Researcher: The target is an archaeal Pcc1-like subunit of the KEOPS complex: MKPESQLTFSFETHTEAAALGSVLRPEIKSDSRVKTMLEIKDSQLLLTINATDRNAFRSTVNSYARWIRLYEDIGGIE

The starting nanobody, numbered sequentially like the target, is: QVQLVETGGGLVQAGGSLRLSCAASGNTLSNFEVGWFRQAPGKQRELVAAIFLSGGTYYADSVKGRFTISRDNTKGSVYLQMNSLKPEDTAVYYCAALEEGGDIDFKAYWGRGTQVTVSS

Modelled complex:
């Protein structure tokens, strides 16, 4: 069994999901320790993360979470 | 506590260039993810460029090929080189730094902003 984790983020619109996807895409990597896939489905952003160890997984998730949080904060500021 | 300072803004003719600098008072940005945002009057603040801890970069479509974000790890500063400037680039530019705290600790620091005005 290969370890795999999926993170799903739901937004109100496809445009919001796609915008965040564009910000995160430079962080999408495939190497010997981490393979990450990003998909936009309707108004959802799906991240699939396959990592060989816990530290690689945590580092990857934490990087995405920081930018998602910031992007949500900016999107809510008017 | 981190205070960010933007420098390098000003008035420039269309087609000209400016380089913005972001520095942390009493700290280094080498361990931060940094983004440059801009806000024109009456518009929402938008992310223009970002540099990640991995070294990856992001650019908004409106600035690709004209703007370049980079780090100076020796000085601990982050720069935004803005070439081929257009009047549409007129805005207050802010840097934001995302602190690498504990695994769940997500703090962002903002600068006060620097005005960029591009005249035709």
């Amino acid at each position: 069994m290969k370890p795999e984790s999926q993170l799903t983020f739901s937004f109100e619109t496809h445009t919001e999901a796609a915008a965040l996807g564009s910000v995160l895409r430079p962080e999408i990597k495939s190497d010997s320790r981490v393979k990450t896939m990003l998909e936009i489905k309707d108004s959802q952003l799906l991240l699939t993360i396959n990592a060989t160890d816990r530290n690689a997984f945590r580092s990857t998730v934490n990087s995405y979470a920081r930018w998602i949080r910031l992007y949500e904060d900016i999107g809510g500021i008017e | 506590q981190v205070q960010l300072v933007e420098t390098g803004g000003g008035l420039v003719q269309a087609g000209g260039s400016l380089r913005l600098s972001c520095a942390a008072s009493g700290n280094t940005l080498s361990n931060f993810e940094v983004g440059w945002f801009r806000q024109a009057p009456g518009k929402q603040r938008e992310l223009v460029a970002a540099i990640f801890l991995s070294g990856g970069t992001y650019y908004a479509d409106s600035v690709k090929g004209r703007f370049t974000i980079s780090r100076d790890n020796t000085k601990g500063s982050v720069y935004l080189q803005m070439n081929s400037l257009k009047p549409e680039d007129t805005a207050v530019y802010y840097c934001a730094a995302l602190e690498e705290g504990g695994d769940i600790d997500f703090k962002a620091y903002w600068g006060r902003g620097t005005q960029v005005t591009v005249s035709s």

Modeller: Every structure and outcome here is a computed prediction, untested by experiment.

Researcher: Could E33G/Y58R/D103Y cost the binder some of its predicted grip?

Modeller: Yes, the predicted grip loosens. These substitutions remove acids from CDR1 and CDR3 and add a positive charge to CDR2. Neither design docks convincingly, so contacts cannot explain the drop. The start remains the running best.

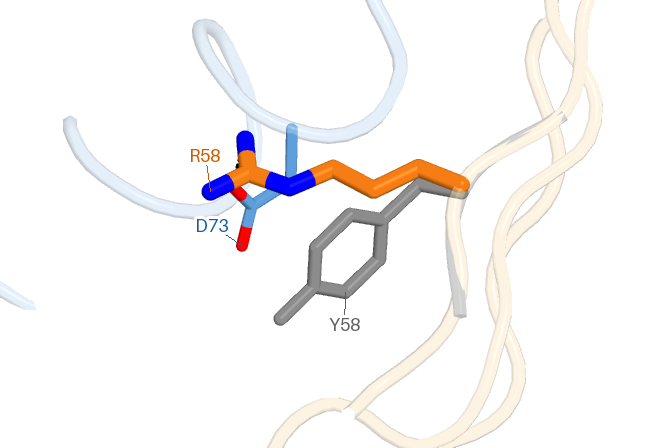
Y58R near target Asp73, with the old binder overlaid on the new pose; old side chains are gray, new ones orange and target residues blue. The close-ups each come from a single predicted structure, whose polar contacts are dashed; a bond that most other predictions lack is treated as absent in the text.

Researcher: With Y59R, is the binder predicted to be stronger or weaker?

Modeller: Neither; it is modelled as about equivalent. The new CDR2 arginine finds no lasting partner on the target, and we keep tyrosine.

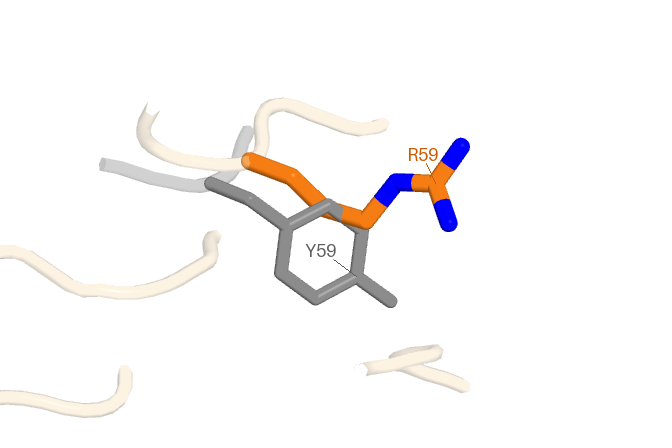
Y59R, with no target residue near enough to draw.

Researcher: Rate G56E/E100I/D103G as positive, negative or null for predicted affinity.

Modeller: Strongly positive, most likely, and it becomes the running best. A defined pose emerges. In CDR3, Ile100 rests against the target's helical Arg66, and the Gly103 backbone hydrogen-bonds to that arginine. In CDR2, Glu56 grazes target Ser32. Shedding two acids may let CDR3 settle around Arg66, but no substitution can be credited individually.

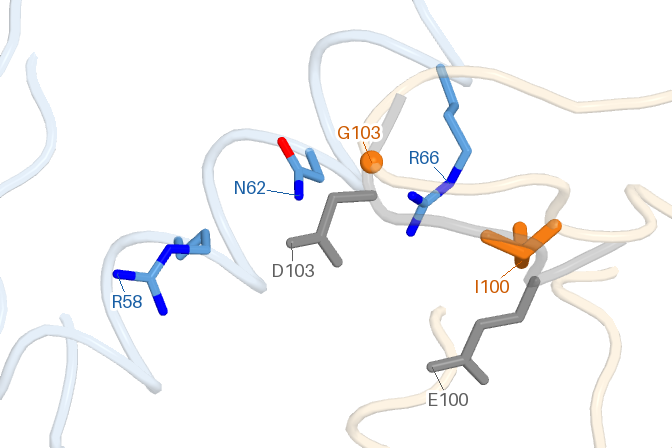
D103G and E100I with target Arg58, Asn62 and Arg66.

Researcher: Sort F52P/A96G/I100Y by prediction: stronger binder, weaker binder or no change.

Modeller: A much weaker binder is expected, with no reliable pose. In the running best, CDR2's Phe52 lies against target Ser63, Tyr64 and Trp67, while CDR3's Ala96 skims Trp67 and Ile100 meets Arg66. Losing the ring at 52 could matter, though all three changes are suspects.

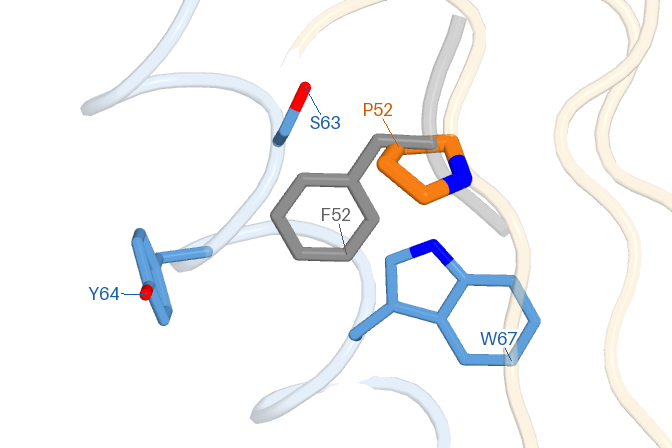
F52P overlaid on the earlier pose, with target Ser63, Tyr64 and Trp67.

Researcher: Would G35Y/F52M/Y59W be a step backward?

Modeller: Yes, predicted binding worsens sharply and the pose becomes uncertain. CDR1's Gly35 sits just within reach of target Trp67, where tyrosine may not fit. The binder also gives up the Phe52 ring and enlarges Tyr59, which only brushes target Ser22 and Val23.

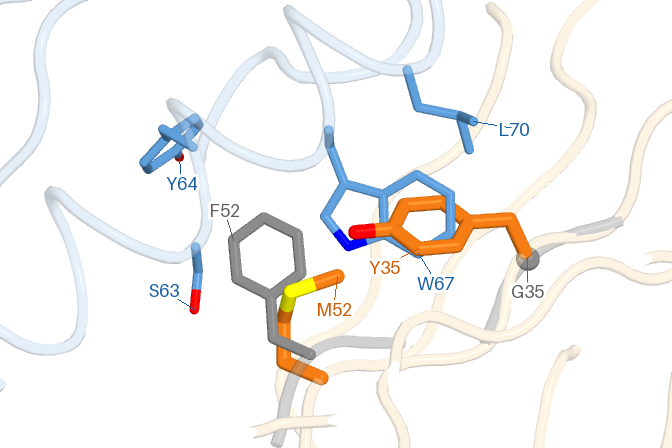
F52M and G35Y overlaid on the earlier pose, with target Ser63, Tyr64, Trp67 and Leu70.

Researcher: Would G35L alone help or hurt the interaction?

Modeller: It is predicted to hurt badly, leaving no dependable pose. Leucine might seem a natural partner for target Trp67, but glycine's slight contact apparently does not mean there is space to fill. I infer that the absent side chain makes room for the target helix.

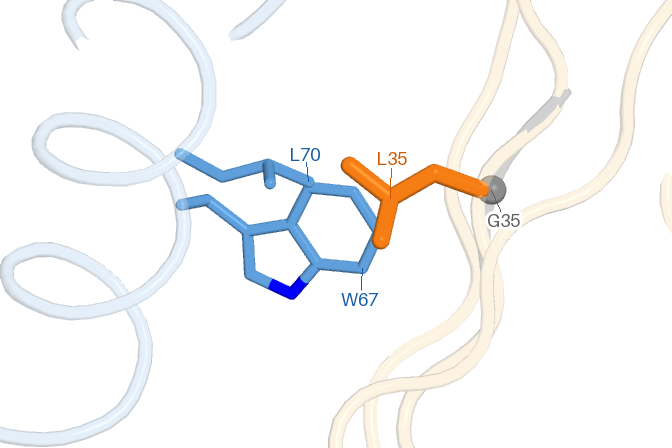
G35L overlaid on the earlier pose, with target Trp67 and Leu70.

Researcher: Could Y58L/I100D/G103D loosen the binder's hold?

Modeller: No, the predicted hold stays about as before. Leu58 loses tyrosine's hydrogen bond to target Tyr64 but still touches Tyr64 and Leu24, and adds Pro26. Asp100 swaps packing for a salt bridge with target Arg66, and Asp103 keeps the backbone bond there. Binder Gly55 and Thr57 gain hydrogen bonds to target Lys29 and Glu27, respectively. Gains and losses may cancel; nothing is carried forward.

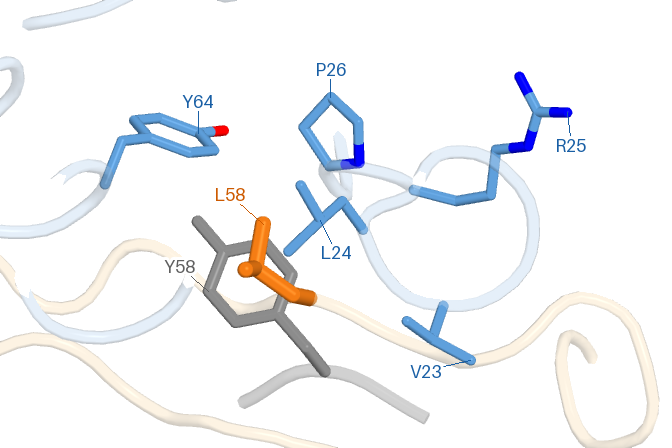
Y58L with target Val23, Leu24, Arg25, Pro26 and Tyr64.

Researcher: Does G103D by itself make a stronger or a weaker binder?

Modeller: A far weaker one, as modelled. Glycine's backbone bond to target Arg66 gives way to an uncertain pose. Glycine may permit a loop shape that aspartate disfavors, but the previous round accommodates Asp103, so its cost seems to depend on the accompanying substitutions.

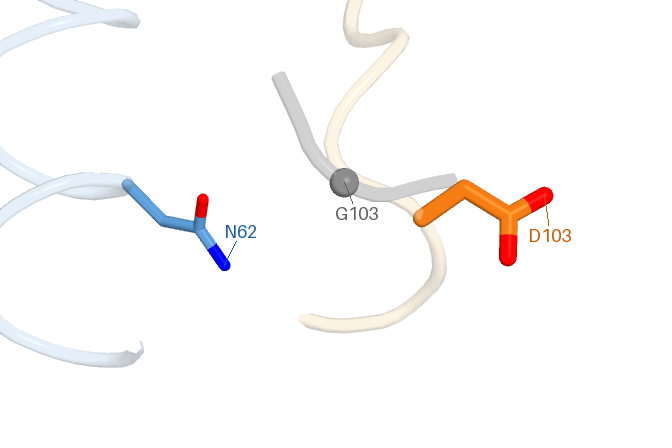
G103D with target Asn62.

Researcher: How does G35D/Y59M/G103E rate for affinity?

Modeller: Very negative, by prediction, with no settled pose. Asp35 would put a charge by target Trp67, Met59 replaces a light touch on Ser22 and Val23, and Glu103 replaces the glycine bonded to Arg66. Both glycines have already proved sensitive individually, so either could be responsible.

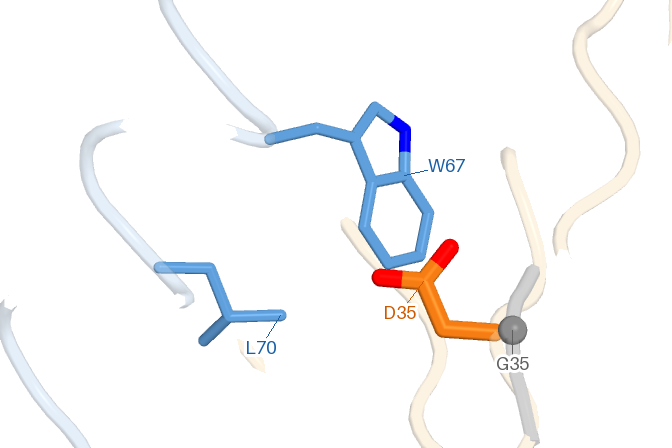
G35D overlaid on the earlier pose, with target Trp67 and Leu70.

Researcher: Where does Y58F fall: stronger, weaker or unchanged?

Modeller: A much stronger predicted binder, and the new running best. Without its hydroxyl, the ring gives up the hydrogen bond and packing with target Tyr64, keeps Leu24, and reaches Val23 and Trp67. Binder Gly55 bonds to target Lys29, and Thr57 to Glu27, including a backbone-to-backbone bond. Those bonds also appear with Leu58, suggesting that a nonpolar side chain here lets CDR2 line up with the target loop.

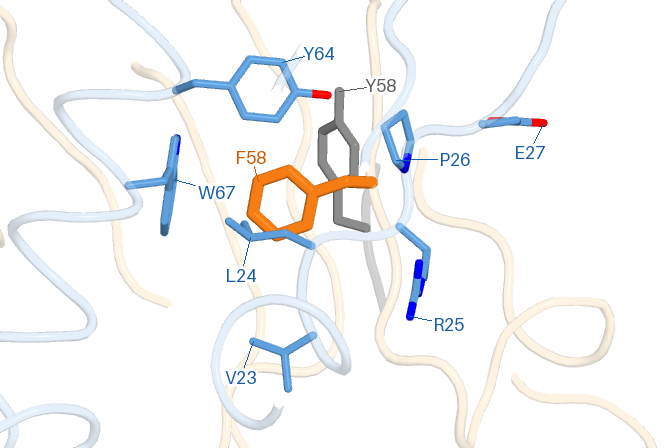
Y58F with target Val23 through Glu27, Tyr64 and Trp67.

Researcher: Would G35F/I104L/F106E set the binder back?

Modeller: Yes, computed binding falls steeply and the docking becomes unreliable. In CDR3, Ile104 lies against target Asn62 and Ala65, and Phe106 against Arg66, Arg69 and Leu70. Glutamate could attract those arginines but cannot supply a ring's broad surface. Phe35 may also crowd target Trp67, so the blame is unresolved.

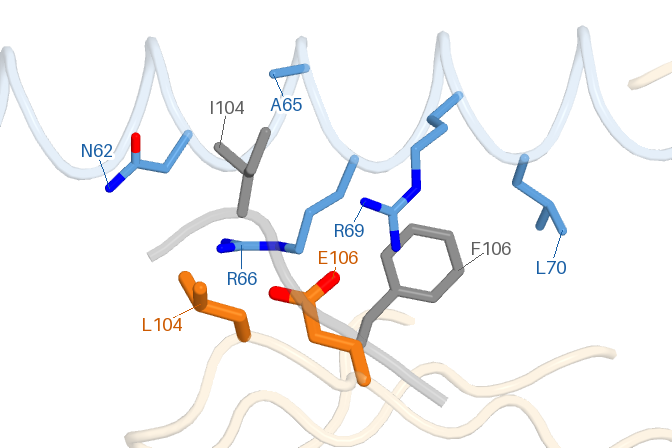
F106E and I104L overlaid on the earlier pose, with target Asn62, Ala65, Arg66, Arg69 and Leu70.

Researcher: Does F106W help or hurt?

Modeller: It hurts greatly in the prediction, and the pose is no longer trustworthy. Being aromatic is evidently not enough: the site formed by target Arg66, Arg69 and Leu70 seems to suit phenylalanine's size and shape better than the larger indole.

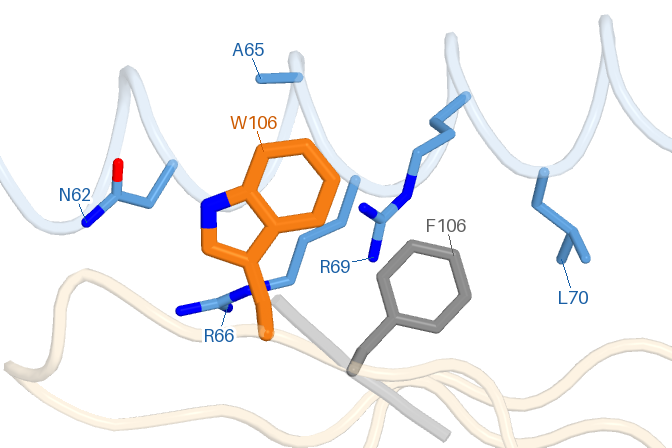
F106W with target Asn62, Ala65, Arg66, Arg69 and Leu70.

Researcher: Could T57F/F58I/I100P weaken the grip?

Modeller: Yes, the modelled grip loosens. Phe57 keeps the backbone pairing with target Glu27 and leans on Lys29, but loses threonine's other bond to Glu27. Ile58 trades target Val23 and Trp67 for Arg25 and Tyr64, and Pro100 scarcely reaches Arg66. Binder Leu98 and Glu99 pick up Arg66, and Glu56 switches from target Ser32 to Thr36. That apparently fails to offset the losses, which include binder Glu33's salt bridge to Arg66 and Gly55's bond to Lys29.

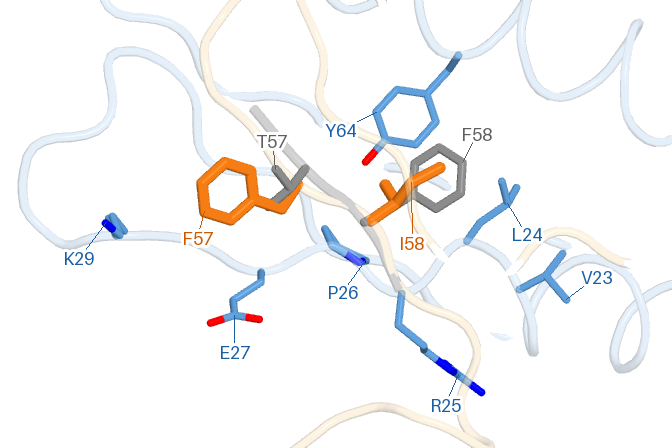
F58I and T57F with target Val23 through Glu27, Lys29 and Tyr64.

Researcher: Is F58Q/Y59Q/I104Y stronger or weaker than the running best?

Modeller: Much weaker by prediction, without a credible pose. Polar glutamine seems a poor match for target Val23, Leu24 and Trp67. The variant also replaces Tyr59, which pairs backbones with target Arg25 and lies along Glu27, and adds bulk beside Asn62 and Ala65. Any of these could contribute.

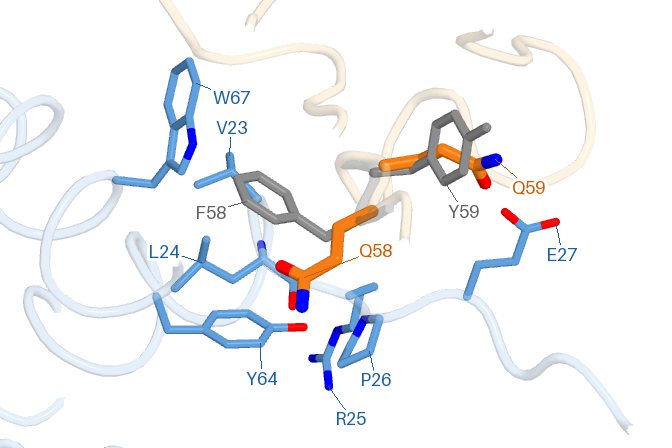
F58Q and Y59Q overlaid on the earlier pose, with target Val23 through Glu27, Tyr64 and Trp67.

Researcher: Positive, negative or null for E56W/L98W/A108W?

Modeller: Heavily negative for predicted affinity, with the pose in doubt. Glu56 hydrogen-bonds to target Ser32 and contacts Val34; in CDR3, Leu98 meets target Trp67 and Ala108 grazes Leu70. Three tryptophans probably demand more room than these sites offer.

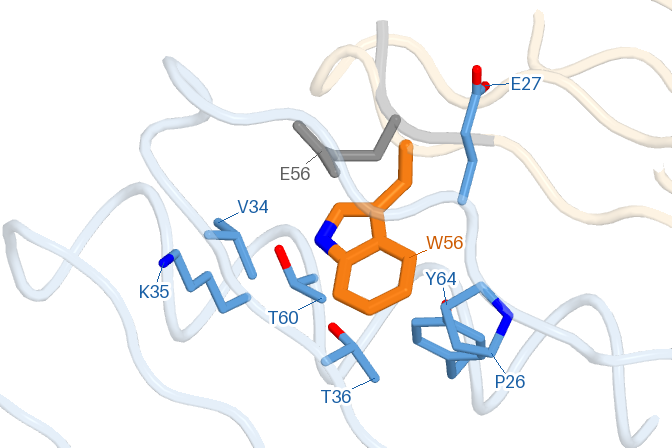
E56W overlaid on the earlier pose, with nearby target residues including Val34, Thr36 and Tyr64.

Researcher: Which bin does L98F belong in?

Modeller: Much weaker binder, according to the prediction. Leucine's contact with target Trp67 vanishes along with any firm pose. Together with the Trp98 variant, this suggests a space too tight for a rigid ring.

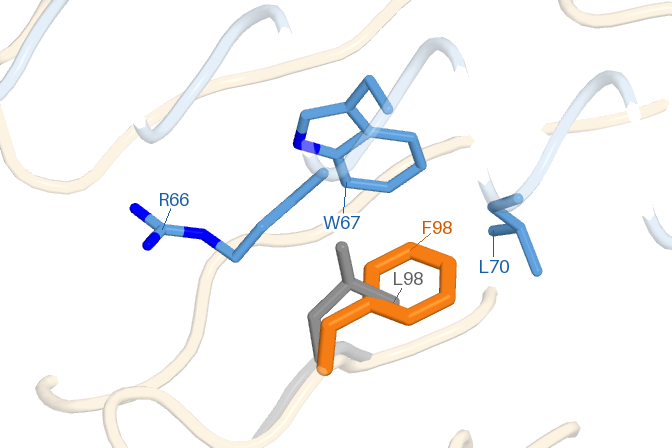
L98F overlaid on the earlier pose, with target Arg66, Trp67 and Leu70.

Researcher: Would F32Y/Y59R/I104T be a step backward?

Modeller: No, a predicted step forward, and it becomes the running best. Position 32 in CDR1 has no persistent target contact either way. Arg59 retains the backbone pairing with target Arg25 and the packing with Glu27, while Thr104 still meets Asn62 and Ala65. Binder Lys64 loses a bond to the backbone of target Pro26. These contacts don't explain the gain. Arginine might complement Glu27's charge now that CDR2 is docked, but no salt bridge appears and its effect here is not isolated.

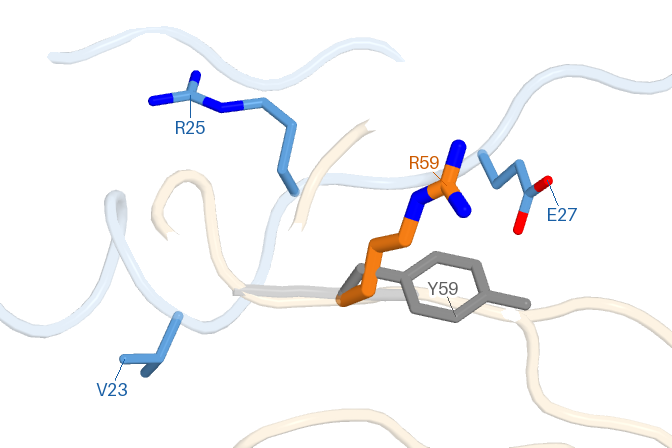
Y59R with target Val23, Arg25 and Glu27.

Researcher: Would F52M/T57D/F58M help or hurt?

Modeller: Hurt, as computed. Met52 keeps target Ser63 and Tyr64 but loses Trp67, while Met58 keeps Leu24 and Trp67 and adds Tyr64. Asp57 preserves the backbone pairing with target Glu27 and forms a salt bridge with Lys29, yet sits close to Glu27's like charge. Binder Glu56 exchanges target Ser32 for Thr36 and Tyr64. Repulsion and the lost rings plausibly outweigh the new bonds.

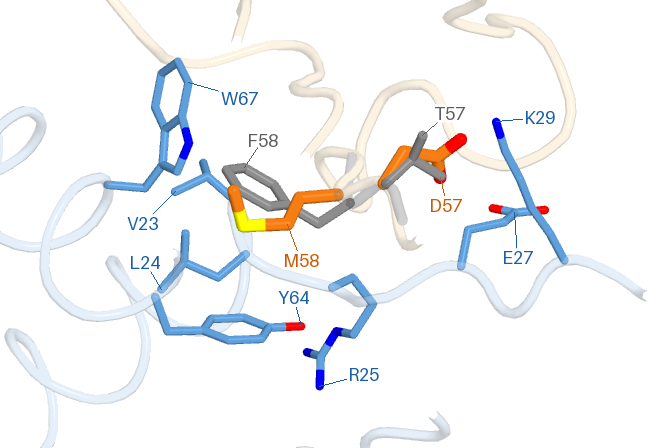
F58M and T57D with nearby target residues including Leu24, Glu27, Lys29, Tyr64 and Trp67.

Researcher: Which design is best overall?

Modeller: The one carrying F32Y/G56E/Y58F/Y59R/E100I/D103G/I104T, predicted to bind far better than the start, with a confidently modelled interface: QVQLVETGGGLVQAGGSLRLSCAASGNTLSNYEVGWFRQAPGKQRELVAAIFLSGETFRADSVKGRFTISRDNTKGSVYLQMNSLKPEDTAVYYCAALEIGGGTDFKAYWGRGTQVTVSS

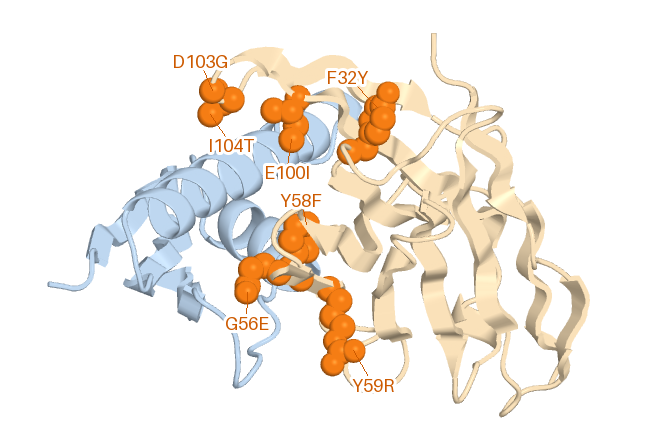
The final complex, with the target pale blue, the binder pale orange and side chains differing from the start as orange spheres.

Researcher: What does this target want from a binder?

Modeller: The predictions favor closely fitted nonpolar side chains around target Trp67: binder Phe52, Phe58 and Leu98, with Leu47 and Ala50. Framework Phe37 and Trp110 extend that cover to target Leu70 and Ile74. Target Arg66 is held by a salt bridge from binder Glu33, packing from Ile100 and Phe106, and the Gly103 backbone. Binder Thr57, Arg59 and Asp61 pair backbones with target Glu27, Arg25 and Ser22, respectively.

The predictions argue against filling in binder Gly35, changing Gly103 to aspartate on its own, enlarging Leu98 or Phe106, and restoring the hydroxyl at 58. Less certainly, they disfavor an acid beside target Glu27.